Researcher: A tryptophan on a helix marks this site on a Bacteroidota RNA polymerase sigma-70 factor.

The target is: MGDSEVIKMYLKYQSEQCFSLLYNRYVKKVYAKCISILKEESLARDATQEIFLKIFLNLIRFEEKARFSTWVYAITYNYCIDFLRRSKKAVELFSDDFDKITDIEDEVSDEVLLNMEIGQLKSVLDSLALGDRLMLLMKYQDDLSIKEISLIVSKSESAVKMQLKRAKAKAQKNRMILEENEKKSK

The starting nanobody is: EVQLVESGGGVVQPGGSLRLSCAASGFTNSGYAMYWYRQAAGIERELIASILMLGIMDYVDSVKGRFTISRDNSENTMYLQMNSLRAEDTGLYYCAATPGFSLDEDDFYWGQGTLVTVSS

In silico complex, binder last:
């Protein structure tokens, strides 16, 4: 059963089961975005709850001009950006000094290799300016099309393509710098 | 050039209503997130209502149920319907628009503001 059908049934019958179905489909995805942007579990949990409240308050206004997932992610990204804009702490988190975060995950054997790759990716994304990081998350974590991203960020498709290209280049550059610094530490 | 021009402010008694307008030029109105802010004397400007692309609307708690944001794409205009006005709603009301993700409100496009006074 597709999202549009569940929404129509929810709006017509106001069924708690239809609400739960939409919530269960998206809660982990919304939380993952919140933790990626806000970086703190308590903030991400609170944001997730607030985001779902906003989703349901606006659900009757959902027009099928975009996929429901795109609409949910637009609410999610807007909430997180709005939160960061009000917070002085967010501006300082975009510095190149994220090494302390990468030291937290230290597990043995094959999981160490996976955790190092995850930790390295997190460090690279955390080293990017917020706009570049969000572009990469939207394209590669959310699997959004260029058109869908352009709707969320209010930019032309050509501008989105250019920003994605630049964000990938910056991420590769920052990965190389982080790898070089690790060699010097060893 | 992007320009935002507010209108509709004025003097009204407590419990009264006003409708603010924000006329936009220099961009396609449906492609931008648009906002209403208000500033009372001696206080920092505060966000009170938003309407995003895709039609998502949000309000600060102090205006929920009393204020309604809307947008008319054919007239390139955003509105704020303010009902059940209170003395604490007195202030300068601004519309704003953002062309994308920005952490700095200085990067928003801002109108000049329209004054709302609620007094008996």
């Amino acid at each position: 059963m597709g999202d549009s059908e569940v929404i129509k049934m929810y709006l017509k019958y106001q069924s708690e089961q239809c609400f739960s179905l939409l919530y269960n489909r998206y809660v982990k995805k919304v939380y993952a975005k919140c933790i990626s942007i806000l970086k703190e579990e308590s903030l991400a949990r609170d944001a997730t709850q607030e985001i779902f409240l906003k989703i349901f308050l606006n659900l009757i206004r959902f027009e099928e001009k975009a996929r429901f997932s795109t609409w949910v992610y637009a609410i999610t990204y807007n909430y997180c950006i709005d939160f960061l804009r009000r917070s002085k702490k967010a501006v300082e988190l975009f510095s190149d000094d994220f090494d302390k975060i990468t030291d937290i995950e230290d597990e043995v054997s094959d999981e160490v290799l996976l955790n190092m790759e995850i930790g390295q990716l997190k460090s690279v994304l955390d080293s990017l300016a917020l706009g570049d990081r969000l572009m990469l998350l939207m394209k590669y974590q959310d699997d959004l099309s260029i058109k869908e991203i352009s709707l969320i960020v209010s930019k032309s498709e050509s501008a989105v393509k250019m920003q994605l290209k630049r964000a990938k280049a910056k991420a590769q550059k920052n990965r190389m710098i982080l790898e070089e610094n690790e060699k010097k530490s060893k | 050039e992007v320009q935002l021009v507010e209108s509709g402010g004025g003097v009204v008694q407590p419990g009264g209503s006003l409708r603010l307008s924000c006329a936009a030029s220099g961009f396609t109105n449906s492609g931008y997130a648009m906002y209403w802010y208000r500033q009372a004397a001696g206080i920092e400007r505060e966000l009170i209502a938003s309407i995003l692309m895709l039609g998502i609307m949000d309000y600060v708690d102090s205006v929920k149920g009393r204020f309604t944001i809307s947008r008319d794409n054919s007239e390139n205009t955003m509105y704020l319907q303010m009902n059940s006005l209170r003395a604490e709603d007195t202030g300068l009301y601004y519309c704003a628009a953002t062309p994308g993700f920005s952490l700095d409100e200085d990067d928003f496009y801002w109108g000049q503001g329209t004054l709302v006074t609620v007094s008996s």

Modeller: All structures and effects here are computed predictions, not measurements. Numbering runs sequentially along each chain, without an antibody scheme.

Researcher: Each step modifies the best nanobody so far, the parent sequence. What about alanine 33 to serine, in CDR1? The alanine only grazes target Ser154.

Modeller: Predicted binding is much weaker, with no reliable pose. So slight a contact doesn't explain the loss.

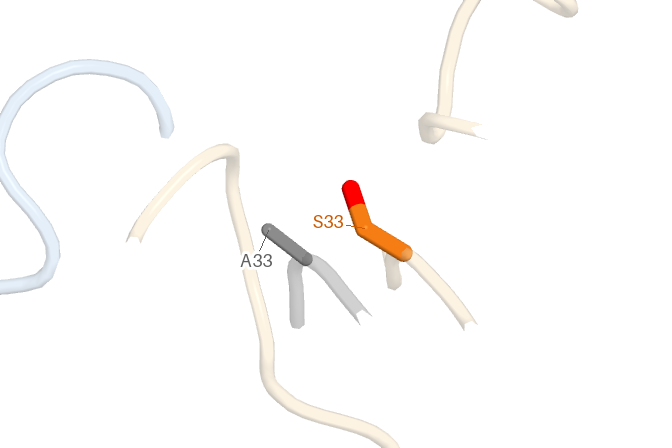
Alanine 33 to serine, old side chain gray and new orange; target residues, otherwise blue, are too distant to draw. Dashes in these pictures mark polar contacts in a single prediction; some don't hold up in repeat predictions, and the text doesn't count them.

Researcher: In CDR2, Leu52 rests against target Asn78. Leucine 52 to asparagine?

Modeller: That greatly weakens predicted binding and leaves the placement uncertain. An amide may fit poorly here.

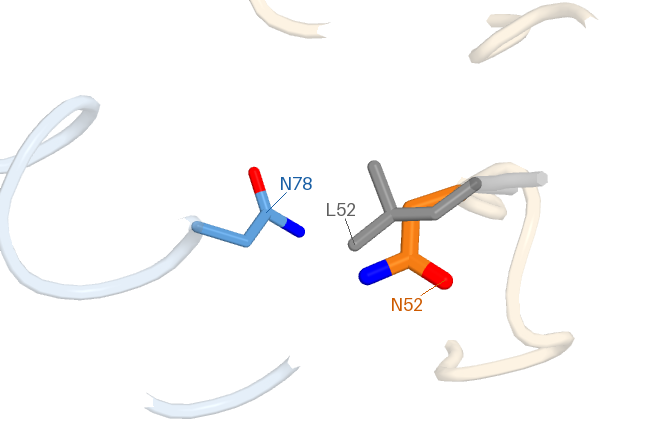
Leucine 52 to asparagine, beside target Asn78.

Researcher: And isoleucine 56 to tyrosine, where CDR2 meets target Trp71 and Ile75?

Modeller: Predicted binding is weaker, and the pose is unresolved. The ring may be too bulky for this hydrophobic patch.

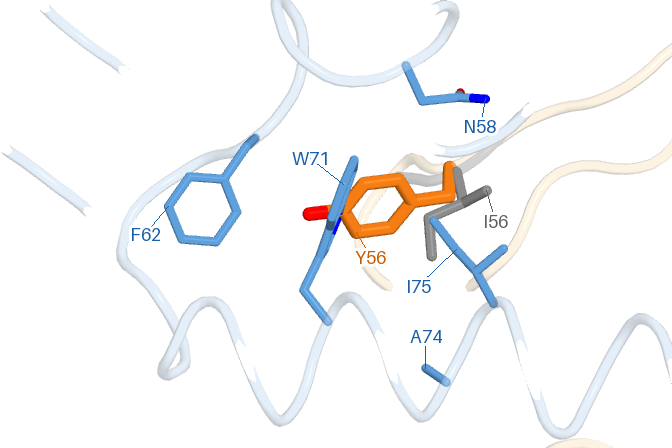
Isoleucine 56 to tyrosine, overlaid on the parent pose near target Trp71 and Ile75.

Researcher: Suppose we combine leucine 52 to alanine, isoleucine 56 to threonine and aspartate 58 to glutamate? Besides those contacts, this involves Asp58's salt bridge to target Lys54.

Modeller: Binding is predicted to be far weaker. No dependable arrangement emerges, and no single substitution can be blamed.

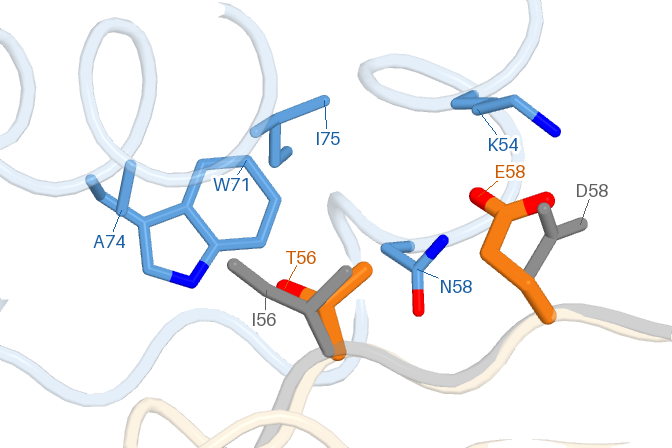
Isoleucine 56 to threonine and aspartate 58 to glutamate, overlaid on the parent pose near target Lys54 and Trp71.

Researcher: Methionine 57 to threonine? This CDR2 methionine lies against target Arg61 and has a backbone hydrogen bond with target Asn58.

Modeller: Predicted binding is stronger, so Thr57 enters the parent sequence. It keeps the backbone bond and adds hydrogen bonds to both residues, suggesting that a hydroxyl suits these polar neighbours.

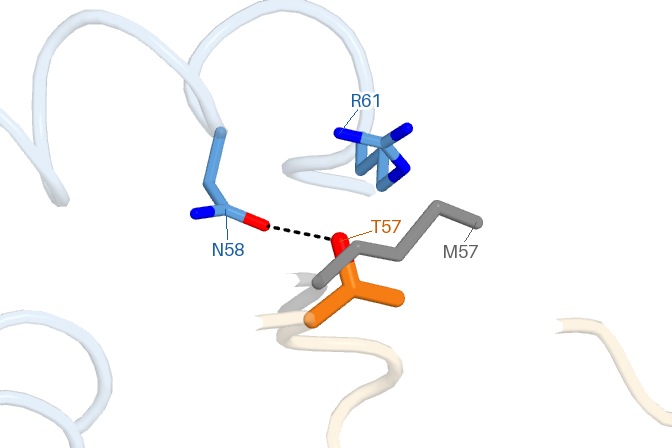
Methionine 57 to threonine, with target Asn58 and Arg61.

Researcher: In CDR3, Gly100 hydrogen-bonds to target Ser154, backbone to backbone. What does glycine 100 to glutamine do?

Modeller: It makes predicted binding much weaker, without a trustworthy pose. Such close backbones may leave no room for a side chain.

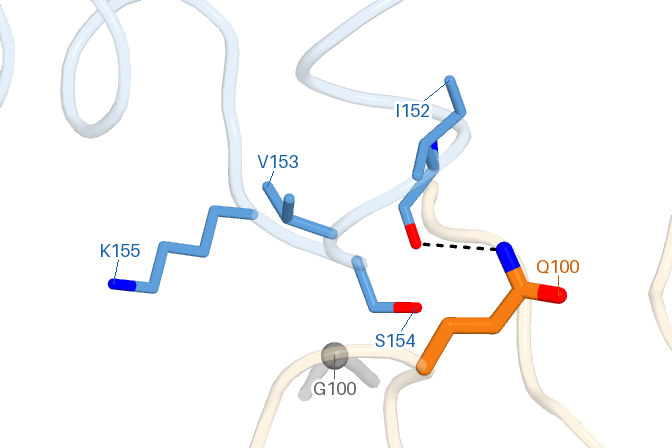
Glycine 100 to glutamine, near target Val153 and Ser154.

Researcher: Take threonine 57 to serine, aspartate 58 to serine and serine 102 to lysine. Thr57 bonds to target Asn58 and Arg61, Asp58 pairs with target Lys54, and CDR3's Ser102 has a backbone hydrogen bond with target Arg85.

Modeller: Together they give far weaker predicted binding and no clear placement. Losing the salt bridge or bringing lysine near arginine could each contribute.

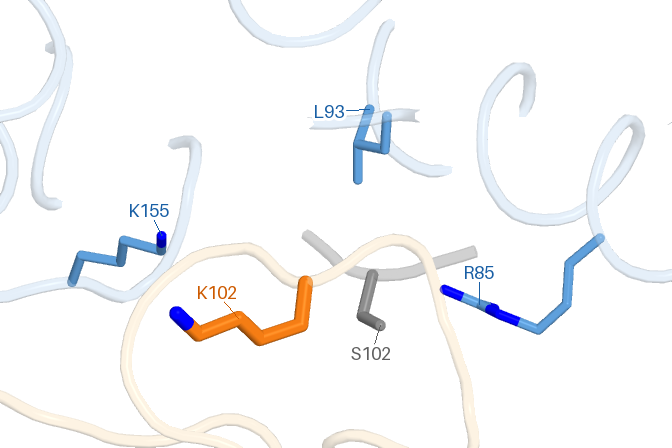
Serine 102 to lysine, overlaid on the parent pose near target Arg85 and Lys155.

Researcher: Back against target Trp71 and Ile75, how does isoleucine 56 to valine fare?

Modeller: Predicted binding is weaker. Valine keeps both contacts and adds target Asn58. Elsewhere, binder Leu54 gains a backbone hydrogen bond with target Trp71, while binder Glu105 leaves target Arg85. These mixed changes offer no clear explanation.

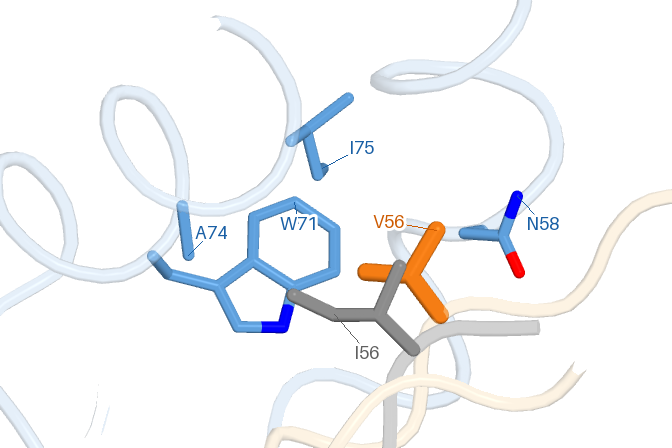
Isoleucine 56 to valine, with target Asn58, Trp71 and Ile75.

Researcher: CDR2's Met53 touches target Leu151 and Ser154. Methionine 53 to tyrosine?

Modeller: The prediction is weaker binding. Tyrosine retains only Leu151, which binder Leu54 stops touching, although binder Gly31 gains a backbone hydrogen bond with Ser154. Flexible methionine may share this space better.

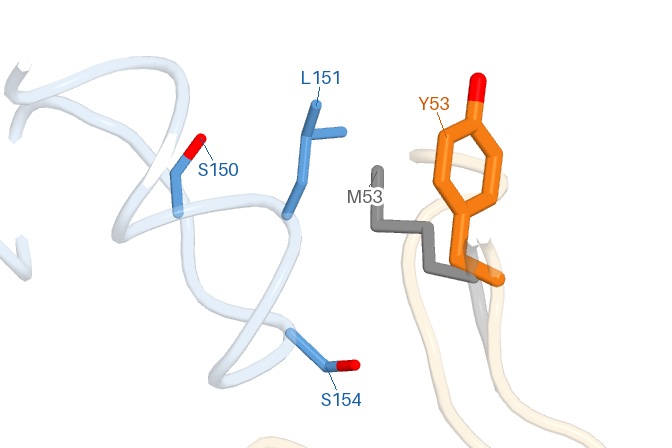
Methionine 53 to tyrosine, near target Leu151 and Ser154.

Researcher: Its neighbour Leu54 spans target Trp71 and Leu151. Leucine 54 to isoleucine?

Modeller: Predicted binding becomes much weaker, and the pose doubtful. Since size is unchanged, branching probably matters.

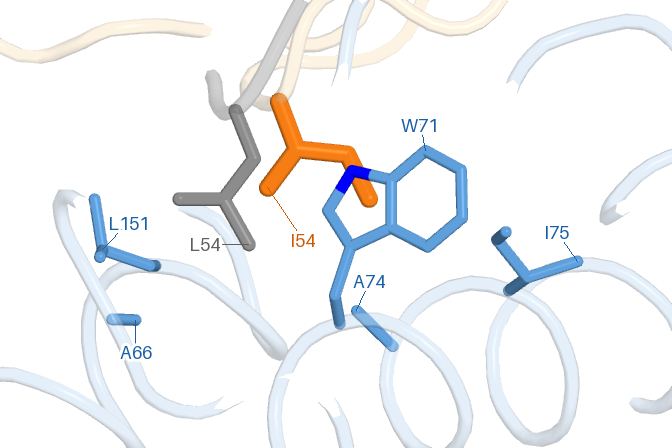
Leucine 54 to isoleucine, with target Trp71 and Leu151.

Researcher: What about proline 99 to tyrosine, leucine 103 to phenylalanine and phenylalanine 108 to tryptophan, all in CDR3? On the target, the proline brushes Val153 through Lys155, the leucine meets Ile81 and Val91, and the phenylalanine meets Arg85.

Modeller: Far weaker binding is predicted, with no convincing complex. Three enlargements may crowd the loop, though their effects can't be separated.

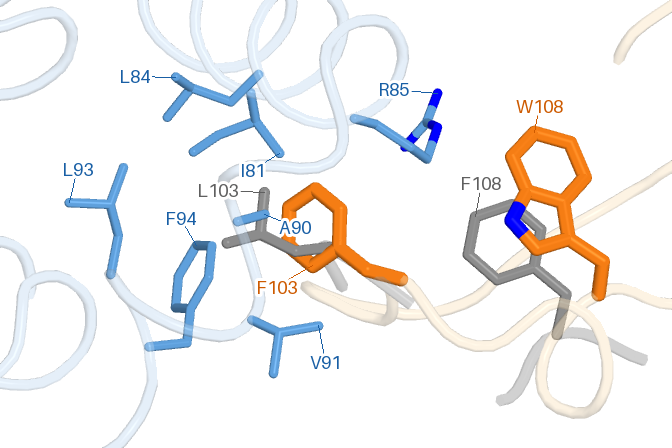
Leucine 103 to phenylalanine and phenylalanine 108 to tryptophan, near target Ile81, Arg85 and Val91.

Researcher: Now isoleucine 56 to valine, proline 99 to glutamate and glutamate 105 to proline? The first two sit as before, and CDR3's Glu105 leans on target Arg85.

Modeller: Predicted binding is stronger, and all three join the parent sequence. Val56 touches target Asn58, Trp71 and Ile75, Glu99 meets target Lys155, and Pro105 makes no lasting contact. Binder Gly100 loses its bond to target Ser154. Valine alone is unfavorable, so the gain probably comes from CDR3, perhaps through charge attraction or loop stiffening.

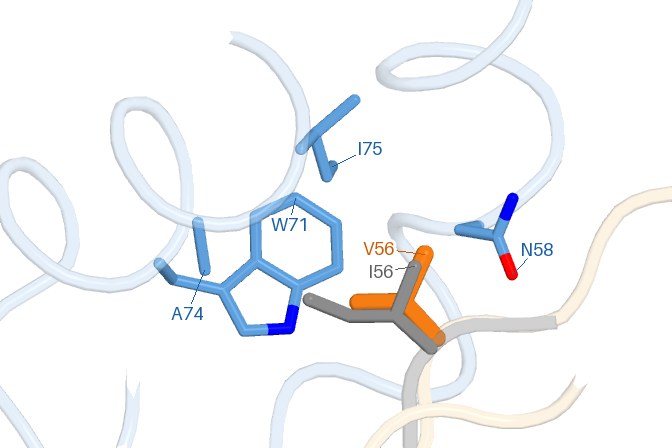
Isoleucine 56 to valine within the combination, beside target Asn58, Trp71 and Ile75.

Researcher: Binder Leu54 still spans target Trp71 and Leu151. Leucine 54 to phenylalanine?

Modeller: Predicted binding is much weaker, with no settled pose. As with isoleucine, hydrophobicity seems insufficient without leucine's shape.

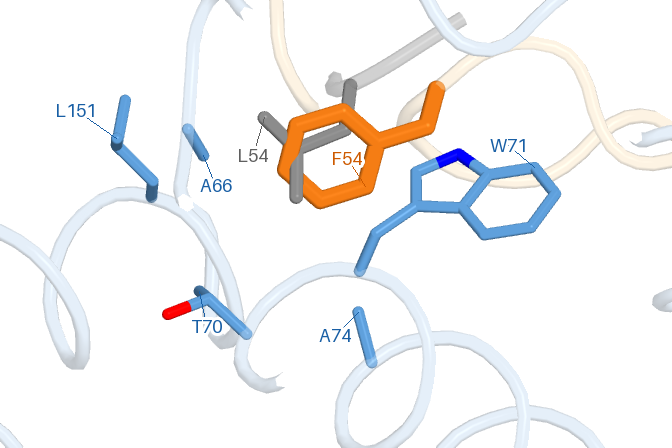
Leucine 54 to phenylalanine, near target Trp71 and Leu151.

Researcher: Consider serine 30 to aspartate, glycine 100 to lysine and serine 102 to phenylalanine. CDR1's Ser30 has no consistent contact, while the others have backbone hydrogen bonds with target Val153 and Arg85, respectively.

Modeller: This set greatly weakens predicted binding, and placement is unreliable. Losing glycine might suffice, given the glutamine result, but it isn't isolated here.

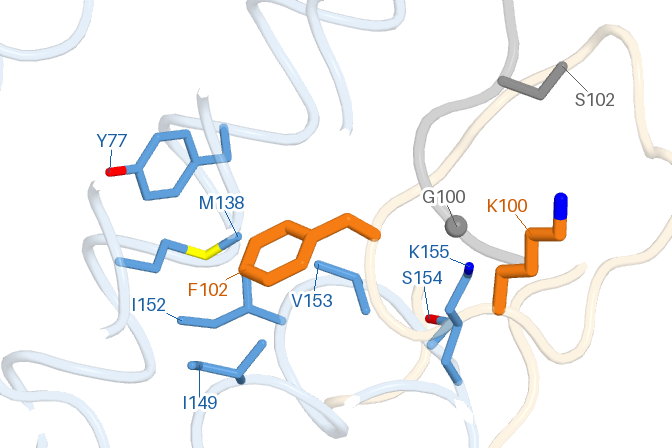
Glycine 100 to lysine and serine 102 to phenylalanine, overlaid on the parent pose near target Tyr77 and Val153.

Researcher: And leucine 52 to threonine, against target Asn78?

Modeller: Binding is predicted to be stronger, and the parent sequence takes Thr52, which still touches Asn78. Binder Tyr35 and Leu47 gain contact with target Arg85, and Leu47 adds a backbone hydrogen bond with target Arg86. Binder Val56 loses target Trp71, Thr57 its backbone bond to target Asn58, and Asp58 its packing against target Lys54, though the salt bridge survives. Compact, branched threonine may let the nanobody resettle in a way asparagine cannot.

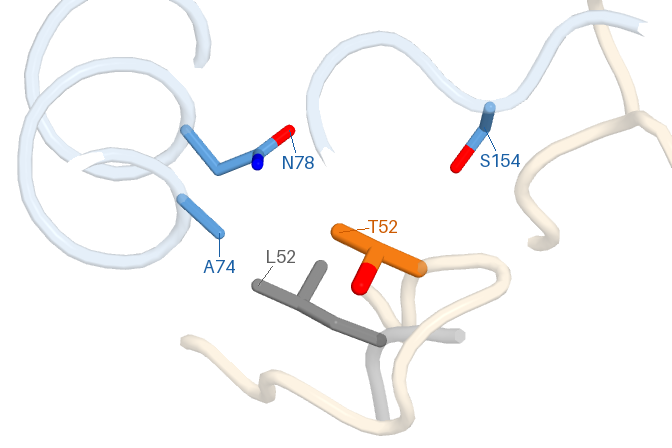
Leucine 52 to threonine, with target Ala74, Asn78 and Ser154.

Researcher: Which design ranks highest overall?

Modeller: The one carrying Thr52, Val56, Thr57, Glu99 and Pro105, with far stronger predicted binding than the start: EVQLVESGGGVVQPGGSLRLSCAASGFTNSGYAMYWYRQAAGIERELIASITMLGVTDYVDSVKGRFTISRDNSENTMYLQMNSLRAEDTGLYYCAATEGFSLDPDDFYWGQGTLVTVSS

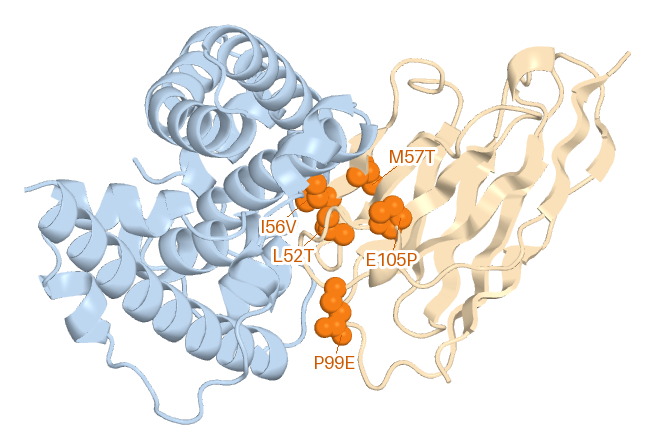
The final complex, target pale blue and binder pale orange, with side chains that differ from the start as orange spheres.

Researcher: What does this target want from a binder?

Modeller: In CDR2, the predictions favor leucine at 54 against target Trp71 and Leu151, flexible methionine at 53, and threonine at 52 and 57. Position 56 suits an aliphatic side chain against target Ile75, with isoleucine ahead of valine when compared alone. Asp58 pairs with target Lys54 and Arg86, despite the like charge of target Asp82 nearby.

In CDR3, they favor glycine at 100, bonding to the backbone of target Val153 and Ser154. Phe101 lies against target Tyr77, Ile81 and Leu134, Leu103 against target Leu84 and Phe94, and Phe108 against target Arg85, though no step isolates their contributions.

They disfavor serine at binder position 33, asparagine at 52, isoleucine at 54, aromatic rings at 53, 54 or 56, and long side chains at 100.